Researcher: One proline stands out in this site, the first of an adjacent pair in a target loop. What surrounds it? The target is the enhanced serine sensitivity protein SseB C-terminal domain-containing protein from Nocardia, or possibly one domain of it.

Target sequence: MTSPDNEFERLLSEAQAGRVSADDLLSAMRDQIAYVPVGADSVSNAAATFTTTEIDGARYVPAYSSEEQLVLTAGEVPRIRIPVRQLAELLPPQVGIALNWRAQAPGLPIMPSGVGILRGASNEVTSGSEVRIGEPARRPEEFLNTLSRNLASIRSVKSARFGLVQVGDSQPVFVVGVDESEQTQSSRSKIADLITRSSSAFPLEFQVQTYFLDANGDDGFRQQIVSLPMVYQAN

The starting design, an 81-residue minibinder: SDPTIRTRVDSNGNEHIEVTFEDDDLVYQLKKDPGDKVEVSAYKEDGKPVVELEFEDRRITWIFDLERGEITVRVEDLDDQ

Modelled complex:
Amino acid sequence: MTSPDNEFERLLSEAQAGRVSADDLLSAMRDQIAYVPVGADSVSNAAATFTTTEIDGARYVPAYSSEEQLVLTAGEVPRIRIPVRQLAELLPPQVGIALNWRAQAPGLPIMPSGVGILRGASNEVTSGSEVRIGEPARRPEEFLNTLSRNLASIRSVKSARFGLVQVGDSQPVFVVGVDESEQTQSSRSKIADLITRSSSAFPLEFQVQTYFLDANGDDGFRQQIVSLPMVYQAN
Amino acid sequence: SDPTIRTRVDSNGNEHIEVTFEDDDLVYQLKKDPGDKVEVSAYKEDGKPVVELEFEDRRITWIFDLERGEITVRVEDLDDQ
């Protein structure tokens, strides 16, 4: 018989022992209550200030399985009481949660990708690192030829460019930069669907992303994309 | 310099929104599922990068104090009349 207040710590102990898969652990802890240190001004308004610690180049918010563990580890500091899922929903996607960081109870760092799973989002978000844009070492010529033919069937596509993008240390992705005559969601959805369907017909080295040149105005990323080789031009 | 916001669409139709704060060497990325109604804005407040997410019923604001290693989260309920 274990205390109901210690179910969170039981889950963390099982995880440390390797008896619980990552997916099962994340699913089971979503509704567990975390105690999270916050800045003094947090208790007086609608904002919470979280301290972070750096683990292996990523930032983590410390959170504790009980008020006792928080006090023993961090002292009598302002804190909030929040379900783990709700904490994940509040935090930026590039931030992890360090459960029982430096505490006596079993601890576990939840990497940013795991926090995304808690939130119900499945994307990986790369930390604020350098963005590199260029040409791939191996061009997927069959895909590009097919893409060019398929894009000709959409009148709103004026041109398309192709390259490789890497954000920080993430896996690179192919980018198709689209110059369009119609900036509607309907037109963009048709174009993105076409590019996705064209790419799925080939065993490509990287996933293909669509970038609409006019979506965000004139910025440095757009300037880099327009320098890439054109693979389609309407006339 | 002012922050920039870029949007791209992945093979699954998800929008990836990239916010860049050049002066702080910070690139912040968000994923927006198809059908989500969210507006993203970015600016600096007292020298700190700020990202705002405005949903139909709420606004979430992230304020990054990079020198202190702190993240402030503000949630505001929006009362739509």

Modeller: Every structure and binding effect here is computed, not measured. That proline is the target's P92, in a stretch running from L90 to V95. The binder's Y28, W62, F64 and I71 gather around it, and W62 also hydrogen-bonds to the backbone of the target's L90. Alongside, the binder's seventh strand pairs with the target's backbone: G69 with T52, I71 with F50, V73 with A48 and V75 with A46.

Researcher: Each mutant changes the binder and is compared with the baseline, the best design so far. What about D to H at position 25, K to M at 31, I to V at 60 and T to S at 72?

Modeller: The set is predicted to be neutral. Serine keeps threonine's hydroxyl, and both the hydrogen bond and the packing with the target's T49 survive. M31 only grazes the target's N123, while positions 25 and 60 have no lasting contact.

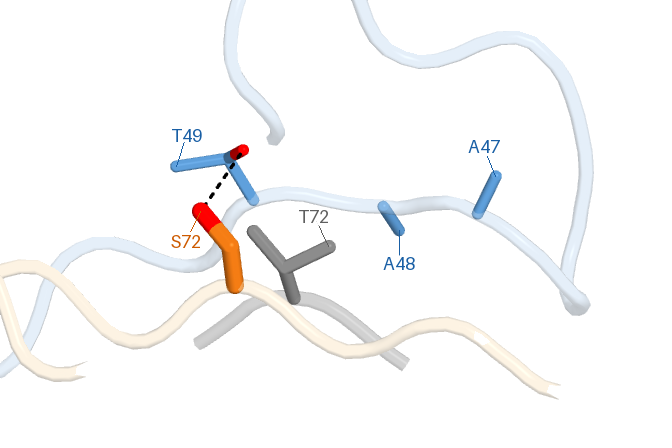
T to S at position 72 near the target's A47, A48 and T49, with the old side chain gray, the new one orange and target residues blue. The close-ups each come from a single predicted structure, whose polar contacts are dashed; the text goes by what most predictions agree on, which may be fewer bonds.

Researcher: And V to Y at position 27 with Y to E at 28?

Modeller: That is a large predicted loss, with no reliable placement of the binder. V27 hardly reaches the target, but Y28 lies against its P92, P93 and Q94. Aromatic rings stack well on prolines, so a charged glutamate plausibly removes useful packing, though Y27 could contribute.

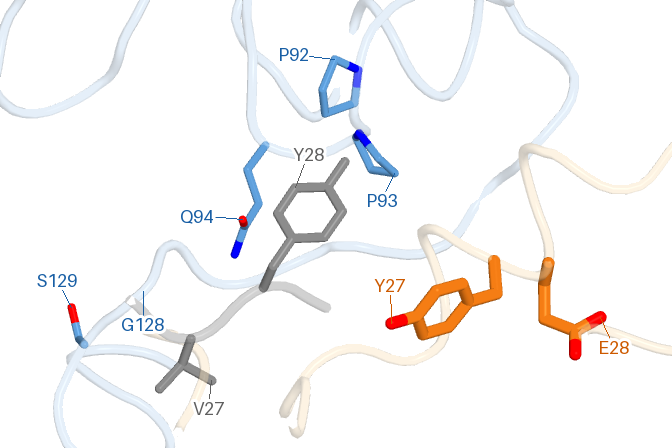
V to Y at position 27 and Y to E at 28, overlaid on the earlier pose by the target's P92, P93 and Q94.

Researcher: How does W to F at position 62 fare with R to L at 74?

Modeller: It is a poorer predicted binder. Phenylalanine still meets the target's L91 and P92, but loses P93 and lacks the ring NH to bond with the L90 backbone. Leucine rests on the target's A47 as arginine does, so position 62 is the likelier cause.

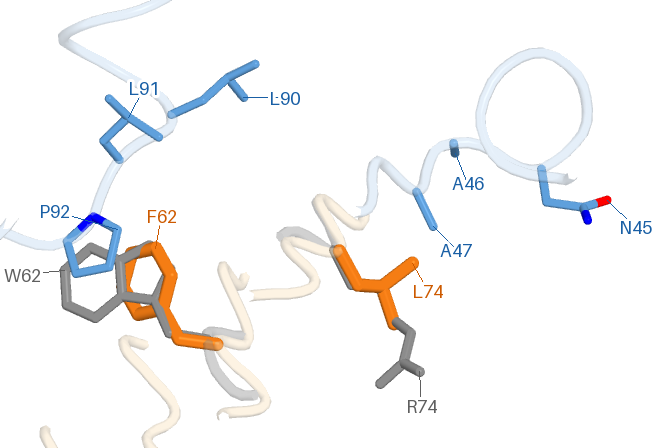
W to F at position 62 and R to L at 74, with the target's N45 to A47 and L90 to P92.

Researcher: Take Y to W at position 28 and E to I at 70.

Modeller: The calculation strongly disfavors them. Of tyrosine's three target partners, the bulkier tryptophan keeps only P93. Isoleucine merely brushes the target's T49, where glutamate makes solid contact, and the binder's T72 loses its packing there too. Both patches thin out, so either mutation could be responsible.

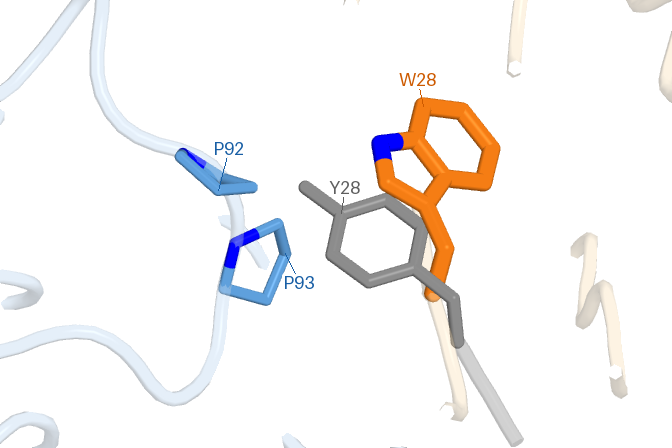
Y to W at position 28 beside the target's P92 and P93.

Researcher: What comes of D to G at position 10 and E to W at 70?

Modeller: This pair is predicted to impair binding. Yet tryptophan adds the target's T51 to the T49 contact, and the binder's Q29 gains a backbone hydrogen bond to the target's Q94. The contacts don't explain the loss. Position 10 is off the interface, although glycine might loosen the binder's first strand.

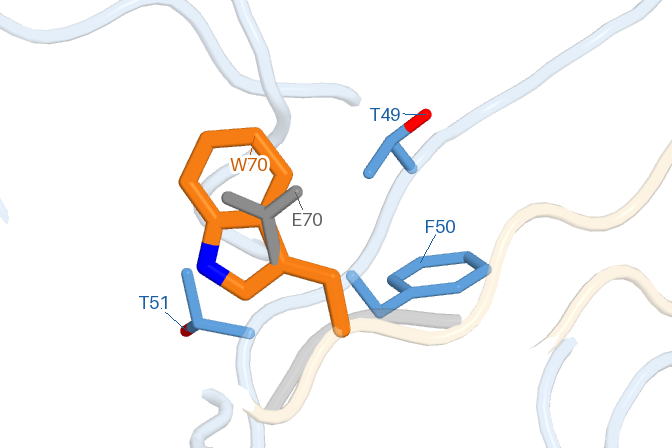
E to W at position 70 by the target's T49, F50 and T51.

Researcher: Suppose E to Q at position 70 accompanies R to L at 74.

Modeller: Predicted binding is essentially unchanged. Glutamine keeps glutamate's shape and its contact with the target's T49, and leucine stays on the target's A47. Neither charge seems essential, which also strengthens the case that losing W62 explains the earlier result with L74.

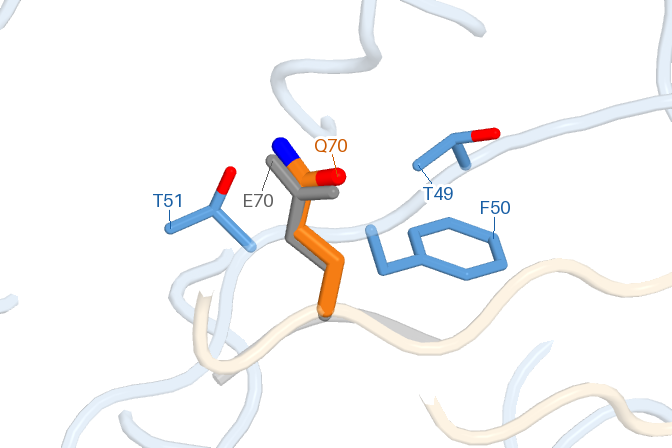
E to Q at position 70 near the target's T49, F50 and T51.

Researcher: How about K to L at position 31 and V to L at 73?

Modeller: They are predicted to be strongly deleterious, and no dependable complex emerges. K31 has no stable target contact, whereas V73 pairs with the target's A48 and nestles against F50 and L90. Leucine is longer and less suited to a strand, so I suspect it disrupts that fit.

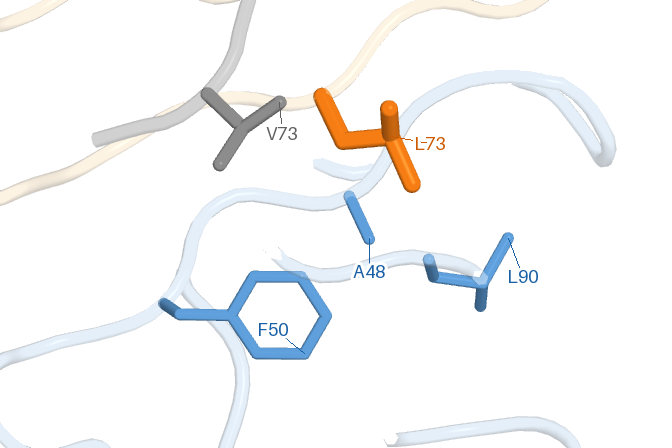
V to L at position 73 among the target's A48, F50 and L90.

Researcher: And Y to E at position 28, now with E to M at 70?

Modeller: A much poorer predicted binder results, again without a trustworthy arrangement. The starting contacts at stake are Y28 on the target's prolines and E70 on its T49. Both mutants carrying E28 fare this way, pointing to the missing ring, although neither isolates it.

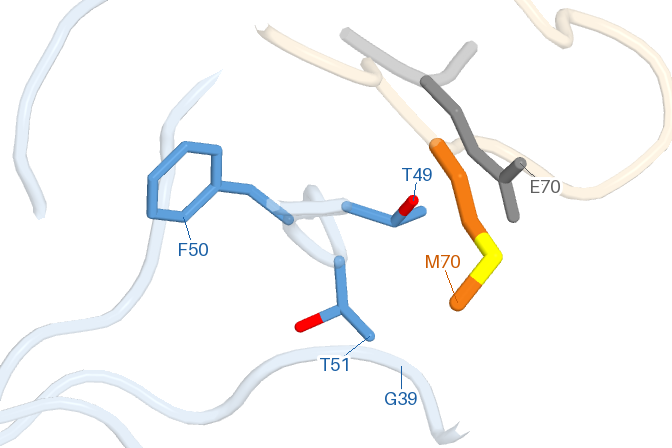
E to M at position 70 with the target's G39, T49, F50 and T51.

Researcher: What happens with Q to Y at position 29 and L to I at 30?

Modeller: The calculation is indifferent. Tyrosine turns a faint contact with the target's Q94 into packing and a backbone hydrogen bond, while isoleucine mostly gives up leucine's contact with the target's P93. These may cancel, or both may matter little.

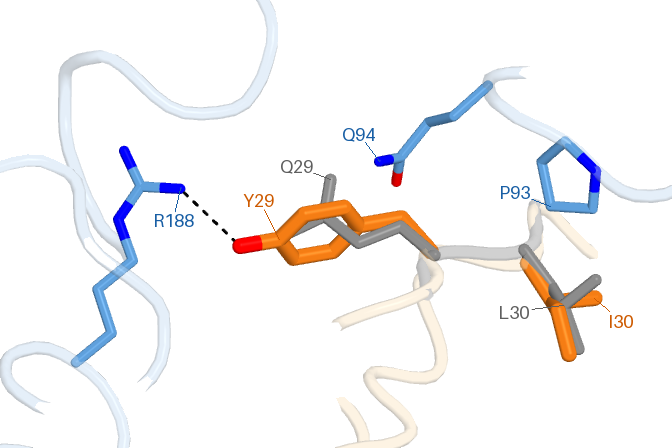
Q to Y at position 29 and L to I at 30 near the target's P93, Q94 and R188.

Researcher: Consider D to G at position 25, Y to F at 28, L to Y at 30 and Y to R at 43.

Modeller: Together they give a predicted gain, and this mutant becomes the baseline. F28 keeps a ring on the target's P92 and P93, suggesting the hydroxyl is dispensable. Y30 only skims P93, and positions 25 and 43 stay clear of the target. As the binder resettles, its Q29 backbone bonds to the target's Q94 and its V73 presses on A48, while its V75 unpairs from A46. No single mutation can take the credit.

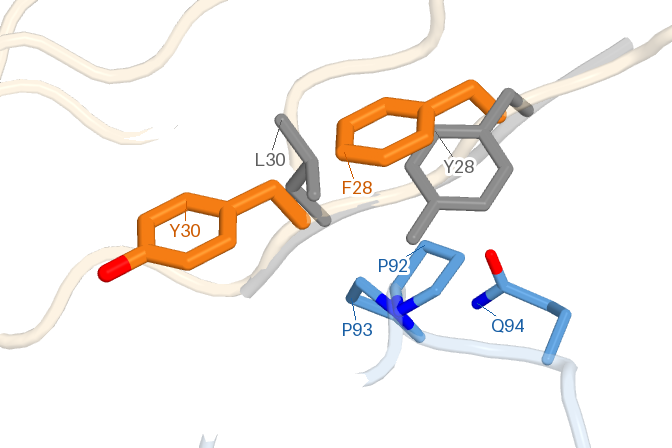
Y to F at position 28 and L to Y at 30 by the target's P92, P93 and Q94.

Researcher: From there, what about L to E at position 66 and V to I at 73?

Modeller: That mutant is disfavored by the calculation, although E66 forms a salt bridge with the target's R59, which leucine scarcely reaches. I73 keeps its strand pairing but trades packing on the target's A48 for L91. The binder's I71 comes off P92, and its Q29 loses the Q94 bond. As with leucine, extra bulk at 73 may unsettle the fit.

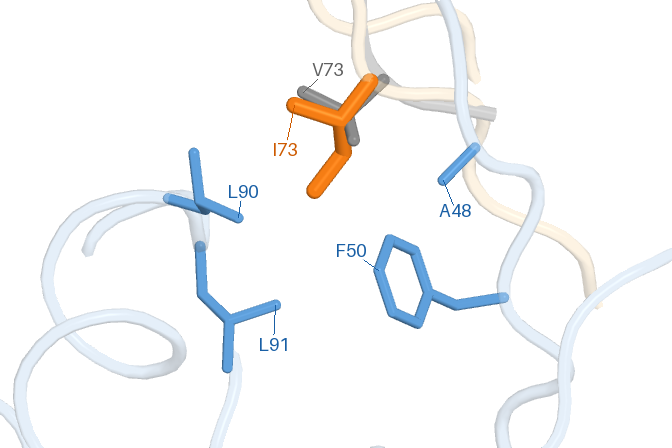
V to I at position 73 amid the target's A48, F50, L90 and L91.

Researcher: And L to F at position 26 with G to N at 69?

Modeller: The pair is predicted to improve binding and is carried forward as the baseline. Phenylalanine lies against the target's R59, where leucine makes only glancing contact, and an aromatic face suits arginine's flat, charged group. N69 preserves glycine's backbone bonds to the target's T52. The new contact suggests F26 matters more, but the two aren't separated.

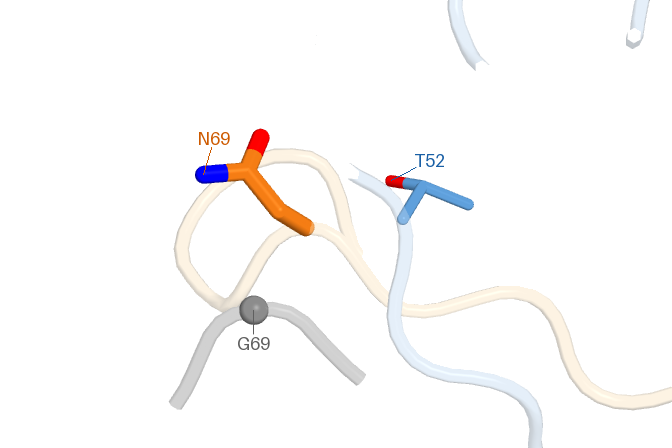
G to N at position 69 next to the target's T52.

Researcher: What do I to A at position 71 and R to S at 74 do?

Modeller: They bring a large predicted loss, leaving the binder's placement uncertain. In the baseline, I71 pairs with the target's F50 and fills the space between T52, P92 and V95. Alanine would probably leave a hollow. R74 only lightly meets the target's A46 and A47, making it the weaker suspect.

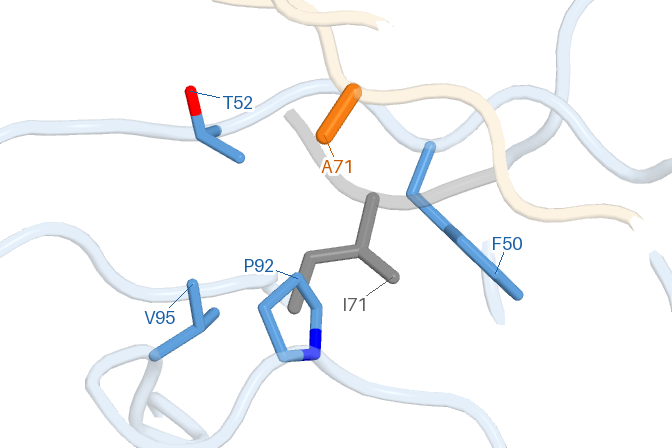
I to A at position 71 among the target's F50, T52, P92 and V95.

Researcher: How about S to A at position 11 and E to P at 56?

Modeller: These are predicted to be neutral. Both sit in binder loops, with no persistent target contact before or after.

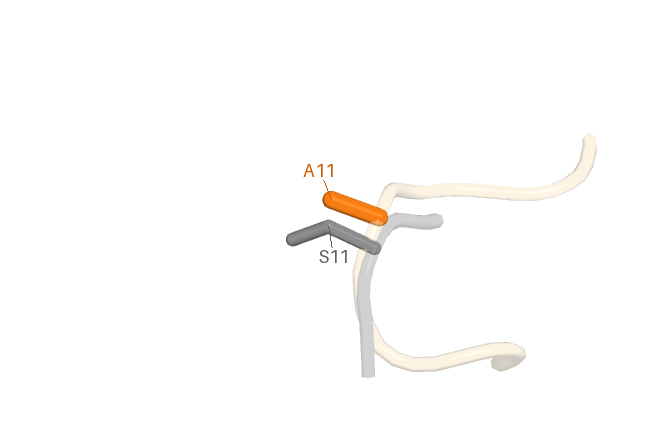
S to A at position 11, with no target residue close enough to draw.

Researcher: And V to T at position 27 plus K to Q at 31?

Modeller: The calculation finds no real difference. In this baseline, position 27 bonds to the target's Q94 through its backbone, which the similarly shaped threonine does too. Neither side chain at 31 engages the target.

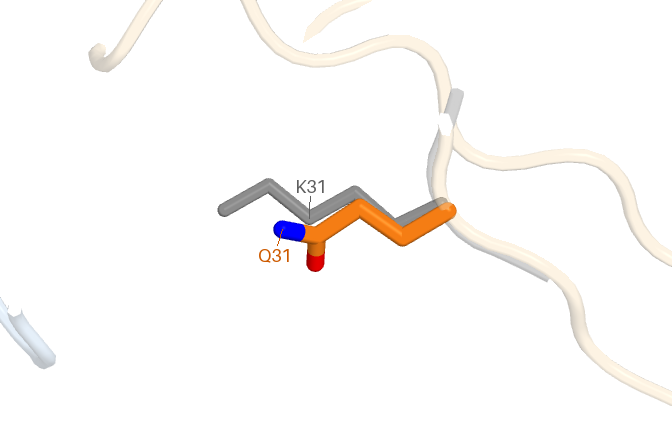
K to Q at position 31, with no target residue near enough to show.

Researcher: What about F to V at position 28, Q to V at 29, E to M at 70 and T to L at 72?

Modeller: The combination is predicted to impair binding severely. L72 adds packing on the target's A48 but cannot make threonine's hydrogen bond to T49. V28 reaches the target's P93 and Q94, though without a ring. M70 stays on T49, and position 29 remains marginal. The lost hydroxyl and ring are plausible causes, neither isolated.

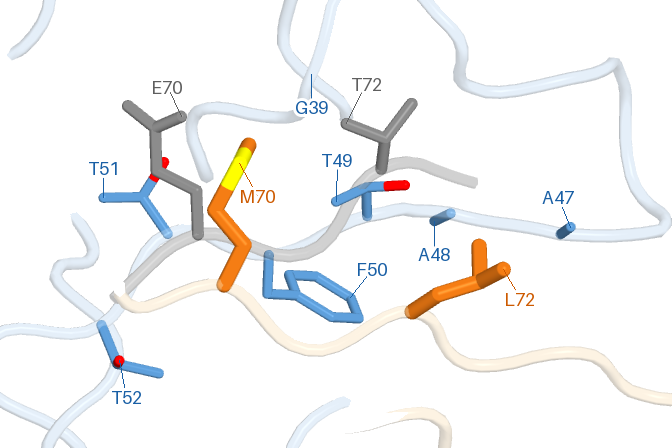
E to M at position 70 and T to L at 72 along the target's A47 to T52.

Researcher: And V to I at position 19 with Q to E at 29?

Modeller: The predicted effect is neutral, so the baseline stands. Position 19 stays off the interface. E29 gains a backbone bond to the target's Q94, with no evident benefit, much like Y29 earlier.

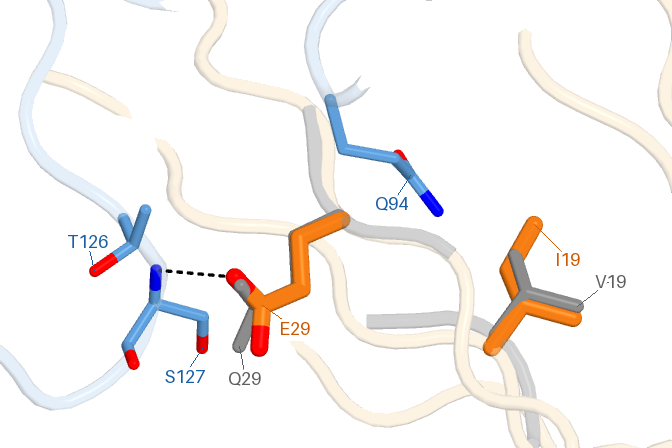
Q to E at position 29 and V to I at 19, with the target's Q94, T126 and S127.

Researcher: Which design comes out best overall?

Modeller: The one carrying G25, F26, F28, Y30, R43 and N69. It is a far better predicted binder than the start, with a confidently modelled interface.

Final sequence: SDPTIRTRVDSNGNEHIEVTFEDDGFVFQYKKDPGDKVEVSARKEDGKPVVELEFEDRRITWIFDLERNEITVRVEDLDDQ

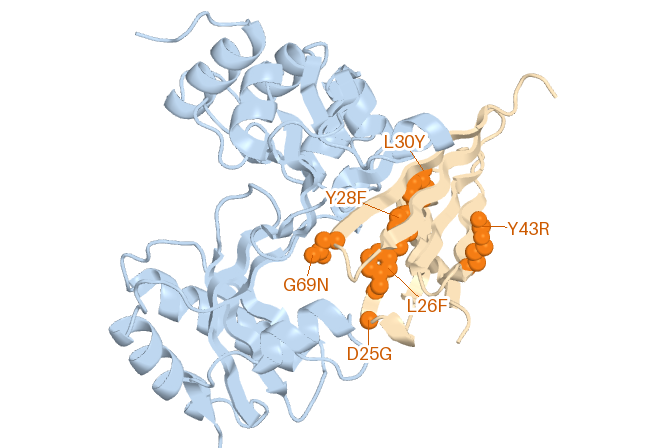
The whole final complex, target pale blue and binder pale orange, with side chains that differ from the start as orange spheres.

Researcher: So what does this target want from a binder?

Modeller: The predictions favor a strand paired with the target's A48, F50 and T52, next to aromatic side chains covering its P92 and P93. On the binder, that means isoleucine at 71, compact valine at 73 and a hydroxyl at 72 for the target's T49. It also means tryptophan at 62 for the target's L90 backbone, phenylalanine or tyrosine at 28 and probably a ring at 26 against the target's R59. F64 sits on the target's P92 but is never varied.

Since mutations come in groups, the cautions are inferences. The predictions favor avoiding glutamate, valine or tryptophan at 28, phenylalanine at 62, alanine at 71, leucine at 72 and larger side chains at 73. At 70, they favor glutamate or glutamine over hydrophobic replacements.